The target was a putative MobA-related protein from Chloracidobacterium, possibly a single domain of it.

Target sequence: MSVAPGRFPSAAILLAGGAARRMGGRPKLLLSIDGESLLQRAIRLARAVQAAPILVVLGGHAESYRAHLADADSGPDVQLIDNPQWAEGLGASLRCGVAALPPNRPPEATFFVLAPDQPLVSVTQLHRLQDALRDHPEATAAACDYAGTPGVPVLFRYVWRHRLLEAHGDIGARRYLQEYRHEVTTLPFPEGACDIDTDEDYAAFLRR

Starting nanobody binder, numbered sequentially along the chain: EVQLVESGGGLVQAGGSLRLSCVASGITLNDHIRAWYRQPPGNERDWVATIYGELTYYADSVKGRFTVSRDNAKNTLYLQMNSLEPEDTATYYCWDLANRIWGQGTLVTVSS

Here is the predicted structure of the unmutated complex.
């Protein structure tokens, strides 16, 4: 026996705060794949692993994303979080999401950090991150590995909350994962290197 | 054979204090995540406090009254419990996340 009780589902932070400058400032997370926006897809993935709460951190396109999600994708499990500091960069969005996490959780409780612009992330990959922390109880985070560089999606234990509340500027999860690599278990996930940042990326993805 | 052994429980009046100890053997106390949990009579085991390195975390119900600490030389985790209330009555357990082990528990009874 025995594991600490898993009374709390994983939370999920969806980083949707950027301006999408390489998309000409258009709201790239509204791009559709198979009838579903990237943002809707990210929420669906979080729901499929029973994440609660699902924290969507908004920024440069907050009004567009709110309008898009108003009916079908809103529910008591989804919270839309405005980050007034979004222009600082990814670190500010990460800090904002982490600050909105339920604060009274045991250290084995976990939260995901996801970027909706990675269209090849699947429920299977999120489960693999959960399995990795289960199989490596000495680790405090499970991250995807991109040719030796860790990155999102990541599953963090709650002890990381203290560290990530210090995030600022363009310093995202990668820098912290590298700094604390001795506590991080990684899974190869080359497909996750596919992200949609430009019209060409989107067109190339649709030709797949 | 990793073991955690709690001690220091007992009967105390409301408003009183107790210090619980958890001695680890078969492992060296270091930066592992360690926690205190408690199981009130007839209820589920609830999280109380966690220590990881220099970081400490507390459940809202005990924040400001309880302090978790460690002594690496004695391989011991402590829980200082002040301003005890009848609702703190429970069996208190030490938990080591990396090894997934519990101690045997020590009973704390707070009388009104």
């Amino acid at each position: 026996m025995s594991v600490a009780p898993g009374r709390f589902p994983s939370a999920a932070i969806l980083l949707a705060g950027g301006a999408a400058r390489r998309m000409g400032g258009r709201p790239k997370l509204l791009l559709s794949i198979d009838g579903e926006s990237l943002l809707q897809r990210a929420i669906r993935l979080a729901r499929a692993v029973q994440a609660a709460p699902i924290l969507v951190v908004l920024g440069g396109h907050a009004e567009s994303y709110r309008a898009h999600l108003a009916d079908a994708d809103s529910g008591p499990d989804v919270q839309l979080i405005d980050n007034p500091q979004w222009a600082e960069g990814l670190g500010a969005s990460l800090r904002c999401g982490v600050a909105a996490l339920p604060p009274n959780r045991p250290p084995e409780a976990t939260f995901f950090v996801l970027a909706p612009d990675q269209p090849l992330v699947s429920v299977t990959q999120l489960h693999r991150l959960q399995d990795a922390l289960r199989d490596h109880p000495e680790a405090t985070a499970a991250a995807c590995d991109y040719a030796g560089t860790p990155g999102v999606p990541v599953l963090f234990r709650y002890v990381w909350r203290h560290r990530l509340l210090e995030a600022h500027g363009d310093i995202g999860a990668r820098r912290y994962l590298q700094e604390y690599r001795h506590e991080v278990t990684t899974l190869p996930f080359p497909e996750g290197a596919c992200d949609i940042d430009t019209d060409e990326d989107y067109a190339a993805f649709l030709r797949r | 054979e990793v073991q955690l052994v709690e001690s220091g429980g007992g009967l105390v009046q409301a408003g009183g204090s107790l210090r619980l100890s958890c001695v680890a053997s078969g492992i060296t106390l270091n930066d592992h995540i360690r926690a205190w949990y408690r199981q009130p009579p007839g209820n589920e085991r609830d999280w109380v406090a966690t220590i990881y390195g220099e970081l400490t975390y507390y459940a809202d119900s005990v924040k400001g009254r309880f302090t978790v600490s460690r002594d690496n030389a004695k391989n011991t985790l402590y829980l200082q419990m002040n301003s005890l209330e009848p609702e703190d009555t429970a069996t208190y357990y030490c938990w080591d996340l990396a090894n997934r082990i519990w101690g045997q528990g020590t009973l704390v009874t707070v009388s009104s």

All structures and binding outcomes here were predicted from models of the interface, not measured.

The first mutant carried p.Tyr57Phe in the binder's CDR2, where tyrosine had rested against the target's Val159 and hydrogen-bonded to its backbone. It was predicted to bind more tightly and became the running best. Phenylalanine kept the packing but lost the bond, suggesting that the ring mattered more than the hydroxyl, which is costly to strip of water.

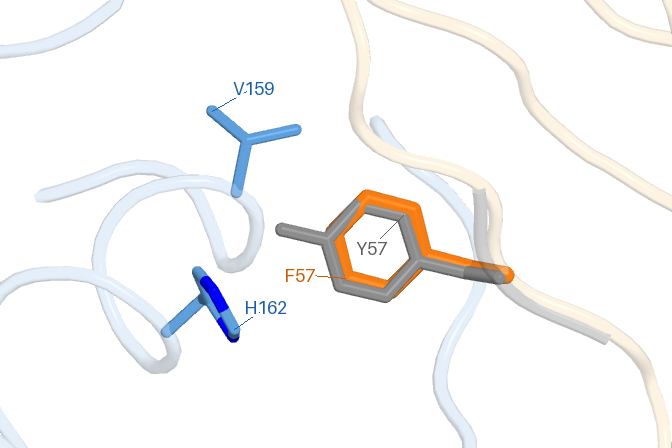
The p.Tyr57Phe mutation near target Val159 and His162, with the old side chain gray, the new one orange and target residues blue. Dashes in these pictures mark polar contacts in a single prediction; a bond that most other predictions lack is treated as absent in the text.

In CDR3, p.Ala98Met replaced an alanine that touched target Glu138. Predicted binding was about the same, so the running best stood. Methionine also reached target Pro137, but binder residues Ile33 and Leu97 each lost a contact, perhaps cancelling the gain.

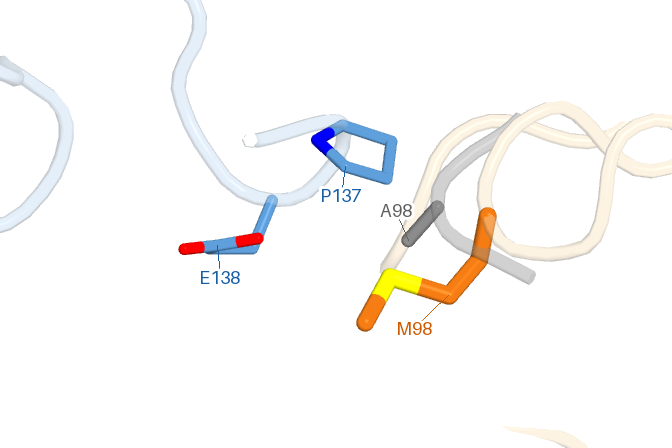
The p.Ala98Met mutation beside target Pro137 and Glu138.

The pair p.Ile33Met + p.Ala98Phe changed that alanine along with a CDR1 isoleucine lying against target Pro107 and Val159. The predicted effect was positive, and both mutations were carried forward. Met33 kept those contacts and added target Glu108, while Phe98 covered target Pro137 and Glu138. Both larger side chains plausibly buried more surface, though their contributions could not be separated.

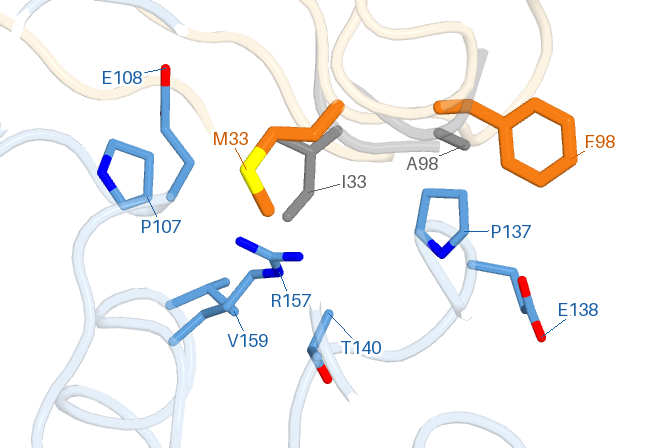
The p.Ile33Met + p.Ala98Phe pair among target Pro107, Glu108, Pro137, Glu138 and Val159.

Next, p.Ala35Thr + p.Leu55Glu altered a CDR1 alanine that grazed target Glu108 and a CDR2 leucine that grazed target Val159. This mutant was predicted to bind more tightly and became the running best. Thr35 hydrogen-bonded to Glu108, as did binder Trp95, although binder Thr50 lost its bond there. Glu55 only brushed target Val159 and Arg163. Better bonding to the Glu108 carboxylate or an acid near Arg163 could each have helped.

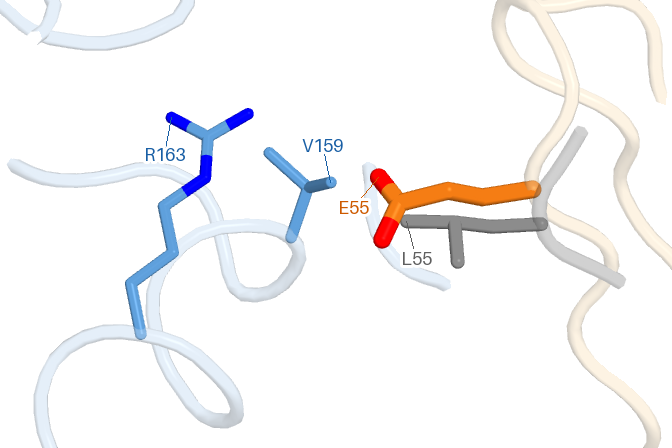
The p.Leu55Glu mutation near target Val159 and Arg163.

With p.Thr35Ala + p.Phe98Arg, the mutations fell on the threonine bonded to target Glu108 and the ring covering target Pro137 and Glu138. Binding was predicted to be weaker, and neither was kept. Ala35 scarcely met Glu108, and binder Trp95 lost its bond to it. Arg98 only skimmed Pro137 and formed no salt bridge with Glu138, a reminder that nearby opposite charges need not pair.

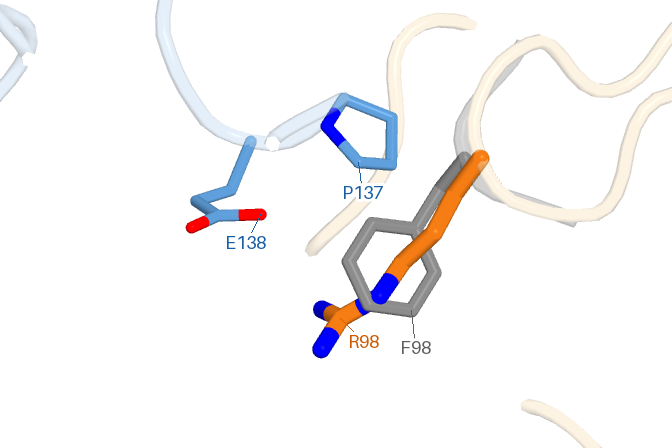
The p.Phe98Arg mutation beside target Pro137 and Glu138.

The mutant p.His32Asn + p.Gly53Arg replaced a CDR1 histidine resting on target Glu138 and a CDR2 glycine with no steady partner. The predicted effect was neutral, leaving the running best in place. Asn32 made no lasting contact, and Arg53 just brushed target His182 and Glu183. The histidine's contact therefore seemed dispensable.

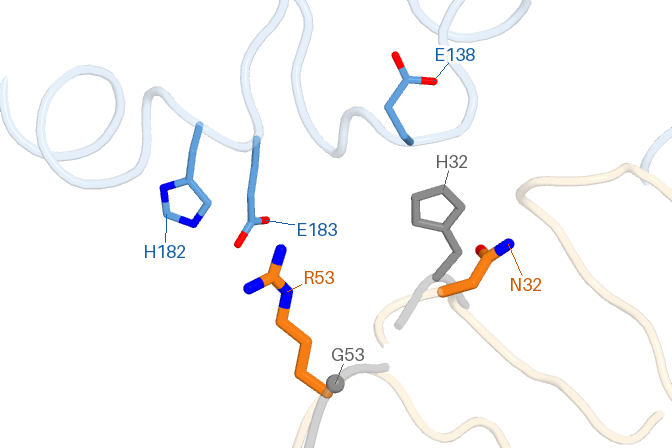
The p.His32Asn + p.Gly53Arg pair near target Glu138, His182 and Glu183.

Taken alone, p.Gly53Arg again put arginine in place of the unengaged glycine. Predicted binding hardly changed, and it was not adopted. Arg53 hydrogen-bonded to target His182, but binder Thr35 lost its bond to target Glu108, possibly an even trade.

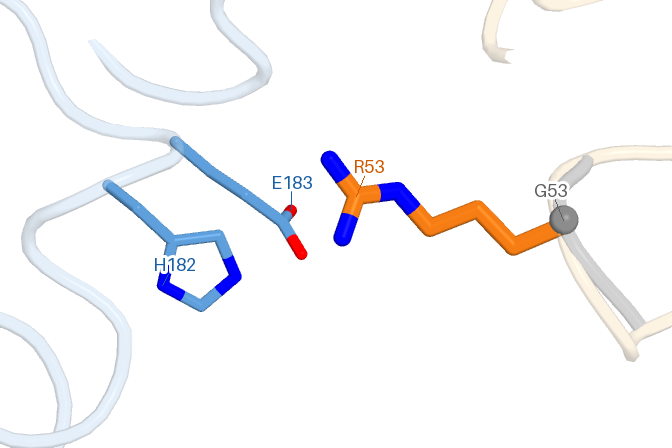
The p.Gly53Arg mutation near target His182 and Glu183.

In p.Met33Ile + p.Phe98Lys, the outgoing methionine had touched target Pro107, Glu108 and Val159, and the phenylalanine target Pro137 and Glu138. The predicted effect was negative, so both original residues stayed. Ile33 made only glancing contacts, and Lys98, like arginine before it, barely reached Pro137. Poorer packing at either site could have been responsible.

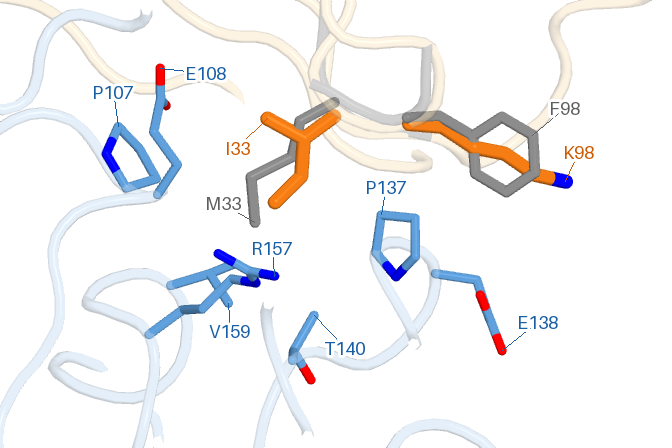
The p.Met33Ile + p.Phe98Lys pair among target Pro107, Glu108, Pro137, Glu138 and Val159.

Two aromatics changed in p.Tyr52Asn + p.Trp95Arg. In CDR2, Tyr52 had lain against target Thr140, Val159 and Glu183, hydrogen-bonding to the last. In CDR3, Trp95 had covered target Ala4 and Pro5 and bonded to target Glu108. The mutant was predicted to bind far more weakly and was dropped. No reliable pose emerged, so new contacts could not be read. Probably at least one of these rings was an anchor.

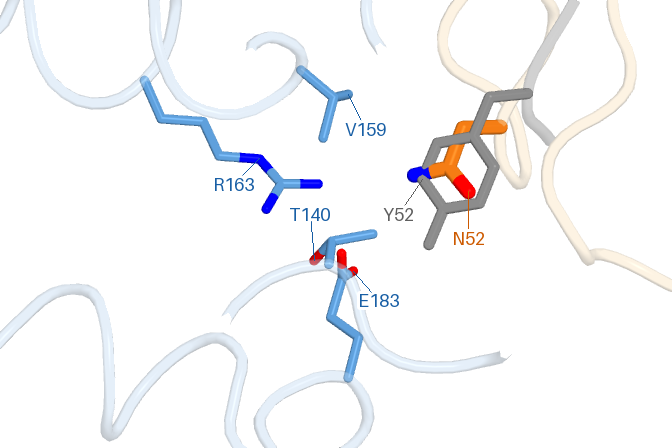
The p.Tyr52Asn mutation by target Thr140, Val159, Arg163 and Glu183.

The single mutation p.Met33Val shortened the side chain spanning target Pro107, Glu108 and Val159. Its predicted effect was strongly negative, and methionine stayed. Valine merely grazed Glu108, while binder Tyr52, Phe57 and Trp95 each lost an interaction. Methionine's reach apparently filled a space that helped seat its neighbours too.

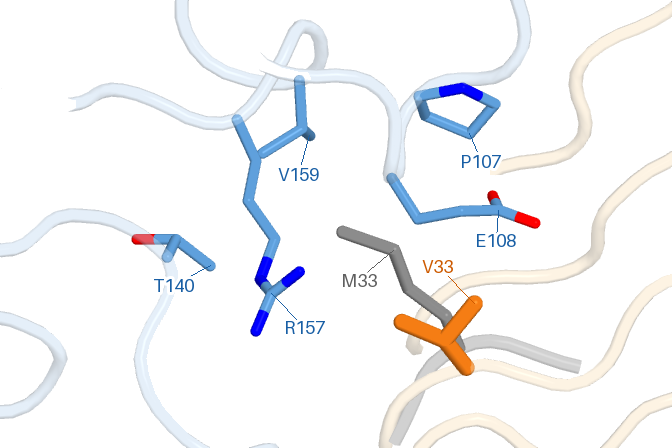
The p.Met33Val mutation among target Pro107, Glu108 and Val159.

The same methionine changed in p.Met33Leu + p.Glu55Tyr, together with the glutamate at the fringe of target Val159 and Arg163. Binding was predicted to be much weaker, and the pair was discarded. Leu33 retained only target Glu108, Tyr55 found no steady partner, and binder Asp46 lost its salt bridge to target Arg7. Branched leucine may have fitted less well than flexible methionine, though the tyrosine could have shared the blame.

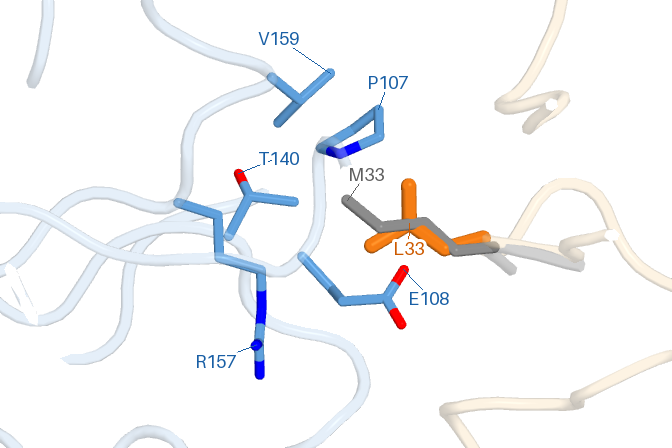
The p.Met33Leu mutation among target Pro107, Glu108 and Val159.

Then p.Glu55Trp changed only that glutamate, lightly in touch with target Val159 and Arg163. This mutant was predicted to bind more weakly and was set aside. Tryptophan made no lasting contact. The acid may have offered a loose attraction to Arg163 that a bulky neutral ring could not replace.

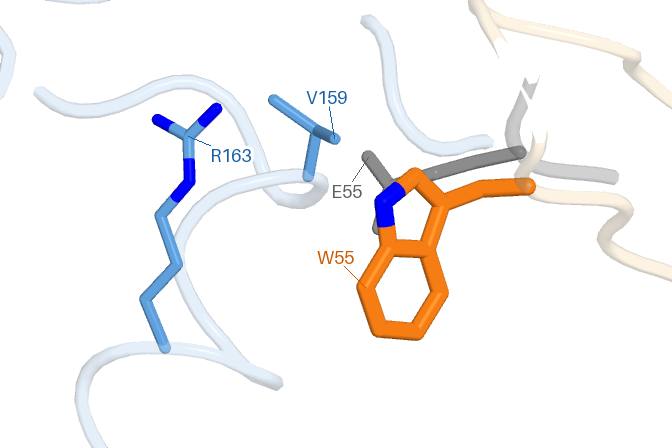
The p.Glu55Trp mutation near target Val159 and Arg163.

The mutation p.Phe57Val removed a ring that, in the running best, lay across target Pro107, Val159 and His162. The predicted effect was large and negative, so phenylalanine remained. Valine reached only Pro107, and binder Trp95 lost its bond to target Glu108. Being hydrophobic was apparently insufficient without the breadth to span this patch.

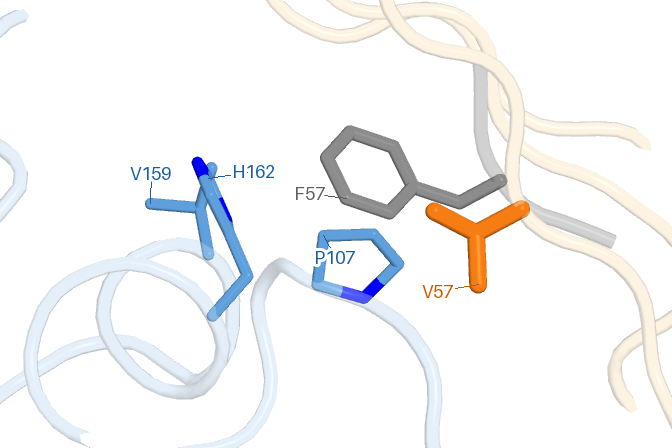
The p.Phe57Val mutation by target Pro107, Val159 and His162.

In p.Phe57Val + p.Arg100Glu, the same ring was exchanged along with a CDR3 arginine that leaned on target Arg134 and hydrogen-bonded to its backbone. Far weaker binding was predicted, and neither mutation was kept. Val57 again met only target Pro107, and Glu100 scarcely touched Arg134 despite their opposite charges. Since valine alone had caused a large predicted loss, the glutamate's own effect was unclear.

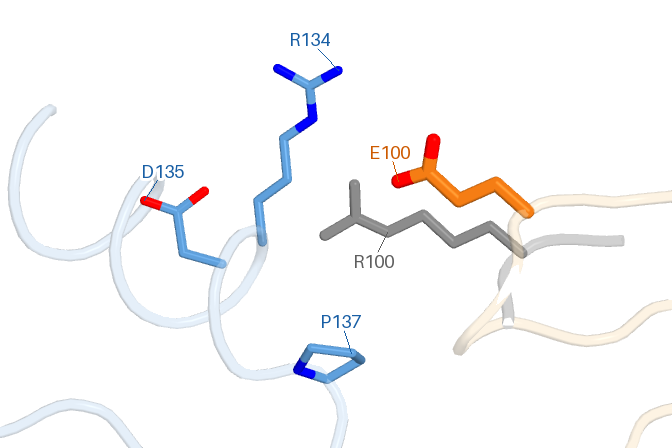
The p.Arg100Glu mutation near target Arg134, Asp135 and Pro137.

The pair p.Thr35Ile + p.Ala59Gly replaced the threonine bonded to target Glu108 and a CDR2 alanine that grazed target Asn104. It was predicted to bind more weakly, and the running best stood. Ile35 pressed against Glu108 without a hydrogen bond, binder Trp95 lost its bond there, and Gly59 had no steady contact. Leaving the carboxylate short of donors was a likely cost, although glycine might also have loosened the backbone.

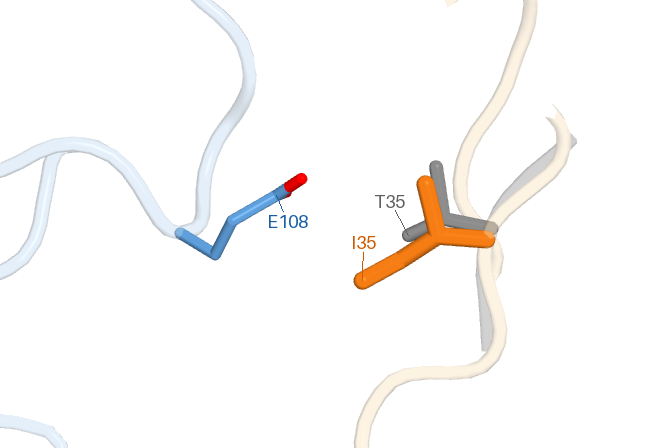
The p.Thr35Ile mutation beside target Glu108.

In CDR2, p.Thr50Tyr enlarged a residue sitting against target Pro107. The mutant was predicted to bind much more weakly and was dropped. The model gave no dependable pose, plausibly because a tyrosine ring had no room in so enclosed a spot.

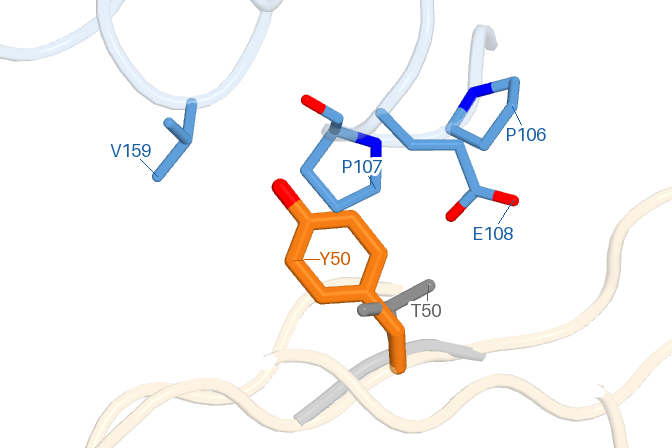
The p.Thr50Tyr mutant laid onto the earlier design's pose, by target Pro106, Pro107, Glu108 and Val159.

With p.His32Tyr, another ring replaced the histidine resting on target Glu138. The predicted effect was neutral, and histidine was retained. Tyrosine made the same contact, consistent with a tolerant position at the edge of the interface.

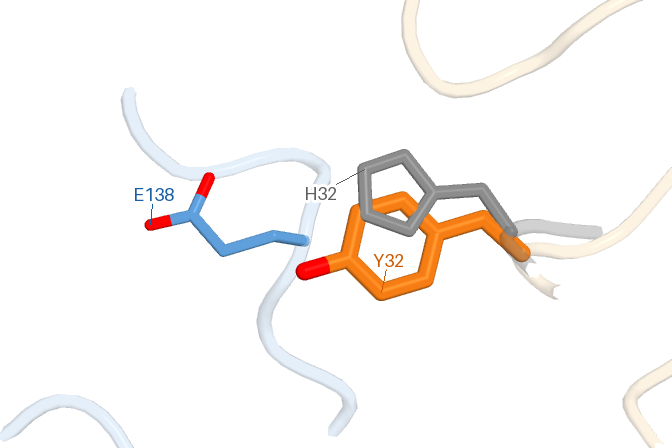
The p.His32Tyr mutation beside target Glu138.

The mutant p.Trp95Met + p.Arg100Ile exchanged the tryptophan engaging target Ala4, Pro5 and Glu108 and the arginine holding target Arg134. Its predicted effect was strongly negative, and it was not adopted. Met95 only brushed Glu108, Ile100 touched target Val3 instead of Arg134, and binder Tyr37 and Trp102 both lost target Pro5. The hold on the target's N-terminal segment seemed to have slipped, though neither mutation could be singled out.

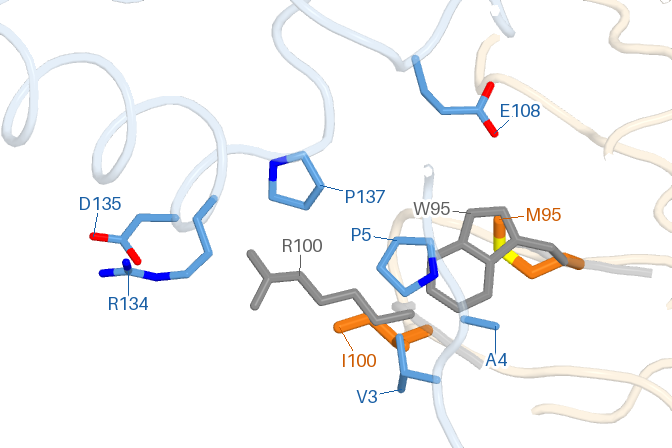
The p.Trp95Met + p.Arg100Ile pair near target Val3, Ala4, Pro5, Glu108 and Arg134.

The best design overall was the fourth mutant, carrying p.Ile33Met + p.Ala35Thr + p.Leu55Glu + p.Tyr57Phe + p.Ala98Phe. It was predicted to bind far more tightly than the starting nanobody, with a confidently modelled interface.

Final sequence: EVQLVESGGGLVQAGGSLRLSCVASGITLNDHMRTWYRQPPGNERDWVATIYGEETFYADSVKGRFTVSRDNAKNTLYLQMNSLEPEDTATYYCWDLFNRIWGQGTLVTVSS

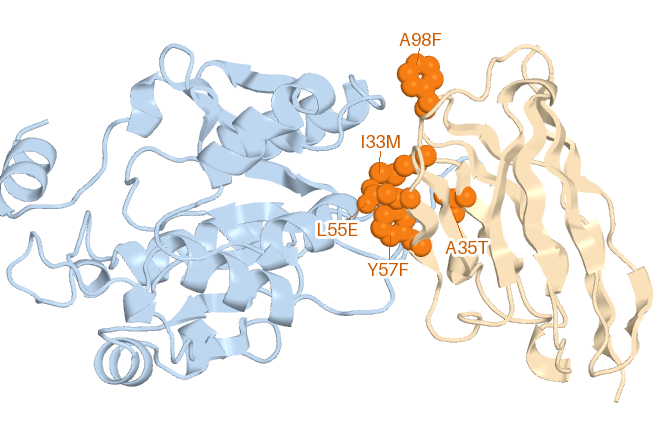
The final complex, with the target pale blue, the binder pale orange and side chains that differ from the start as orange spheres.

For this target, the predictions favored close nonpolar packing around Pro107 and Val159, supplied by long, unbranched methionine at binder position 33, phenylalanine at 57 and a compact residue at 50. They favored hydrogen-bond donors around target Glu108, provided by binder Thr35, Tyr37 and Trp95. The best models also kept binder Tyr52 on target Glu183, Trp95 on Ala4 and Pro5, Phe98 on Pro137 and Glu138, and Arg100 on Arg134, although these were changed only in pairs. Binder framework residues completed the interface, with Trp47 along target Asn104 to Pro107 and Asp46 paired with target Arg7.

At the binder's edges, glutamate was preferred to a large ring at 55, while the changes at 32 and 53 made little difference. The predictions argued against shorter or branched residues at 33, a small side chain at 57 and bulk at 50, and, less firmly, against losing the hydroxyl at 35 or placing a positive charge at 98.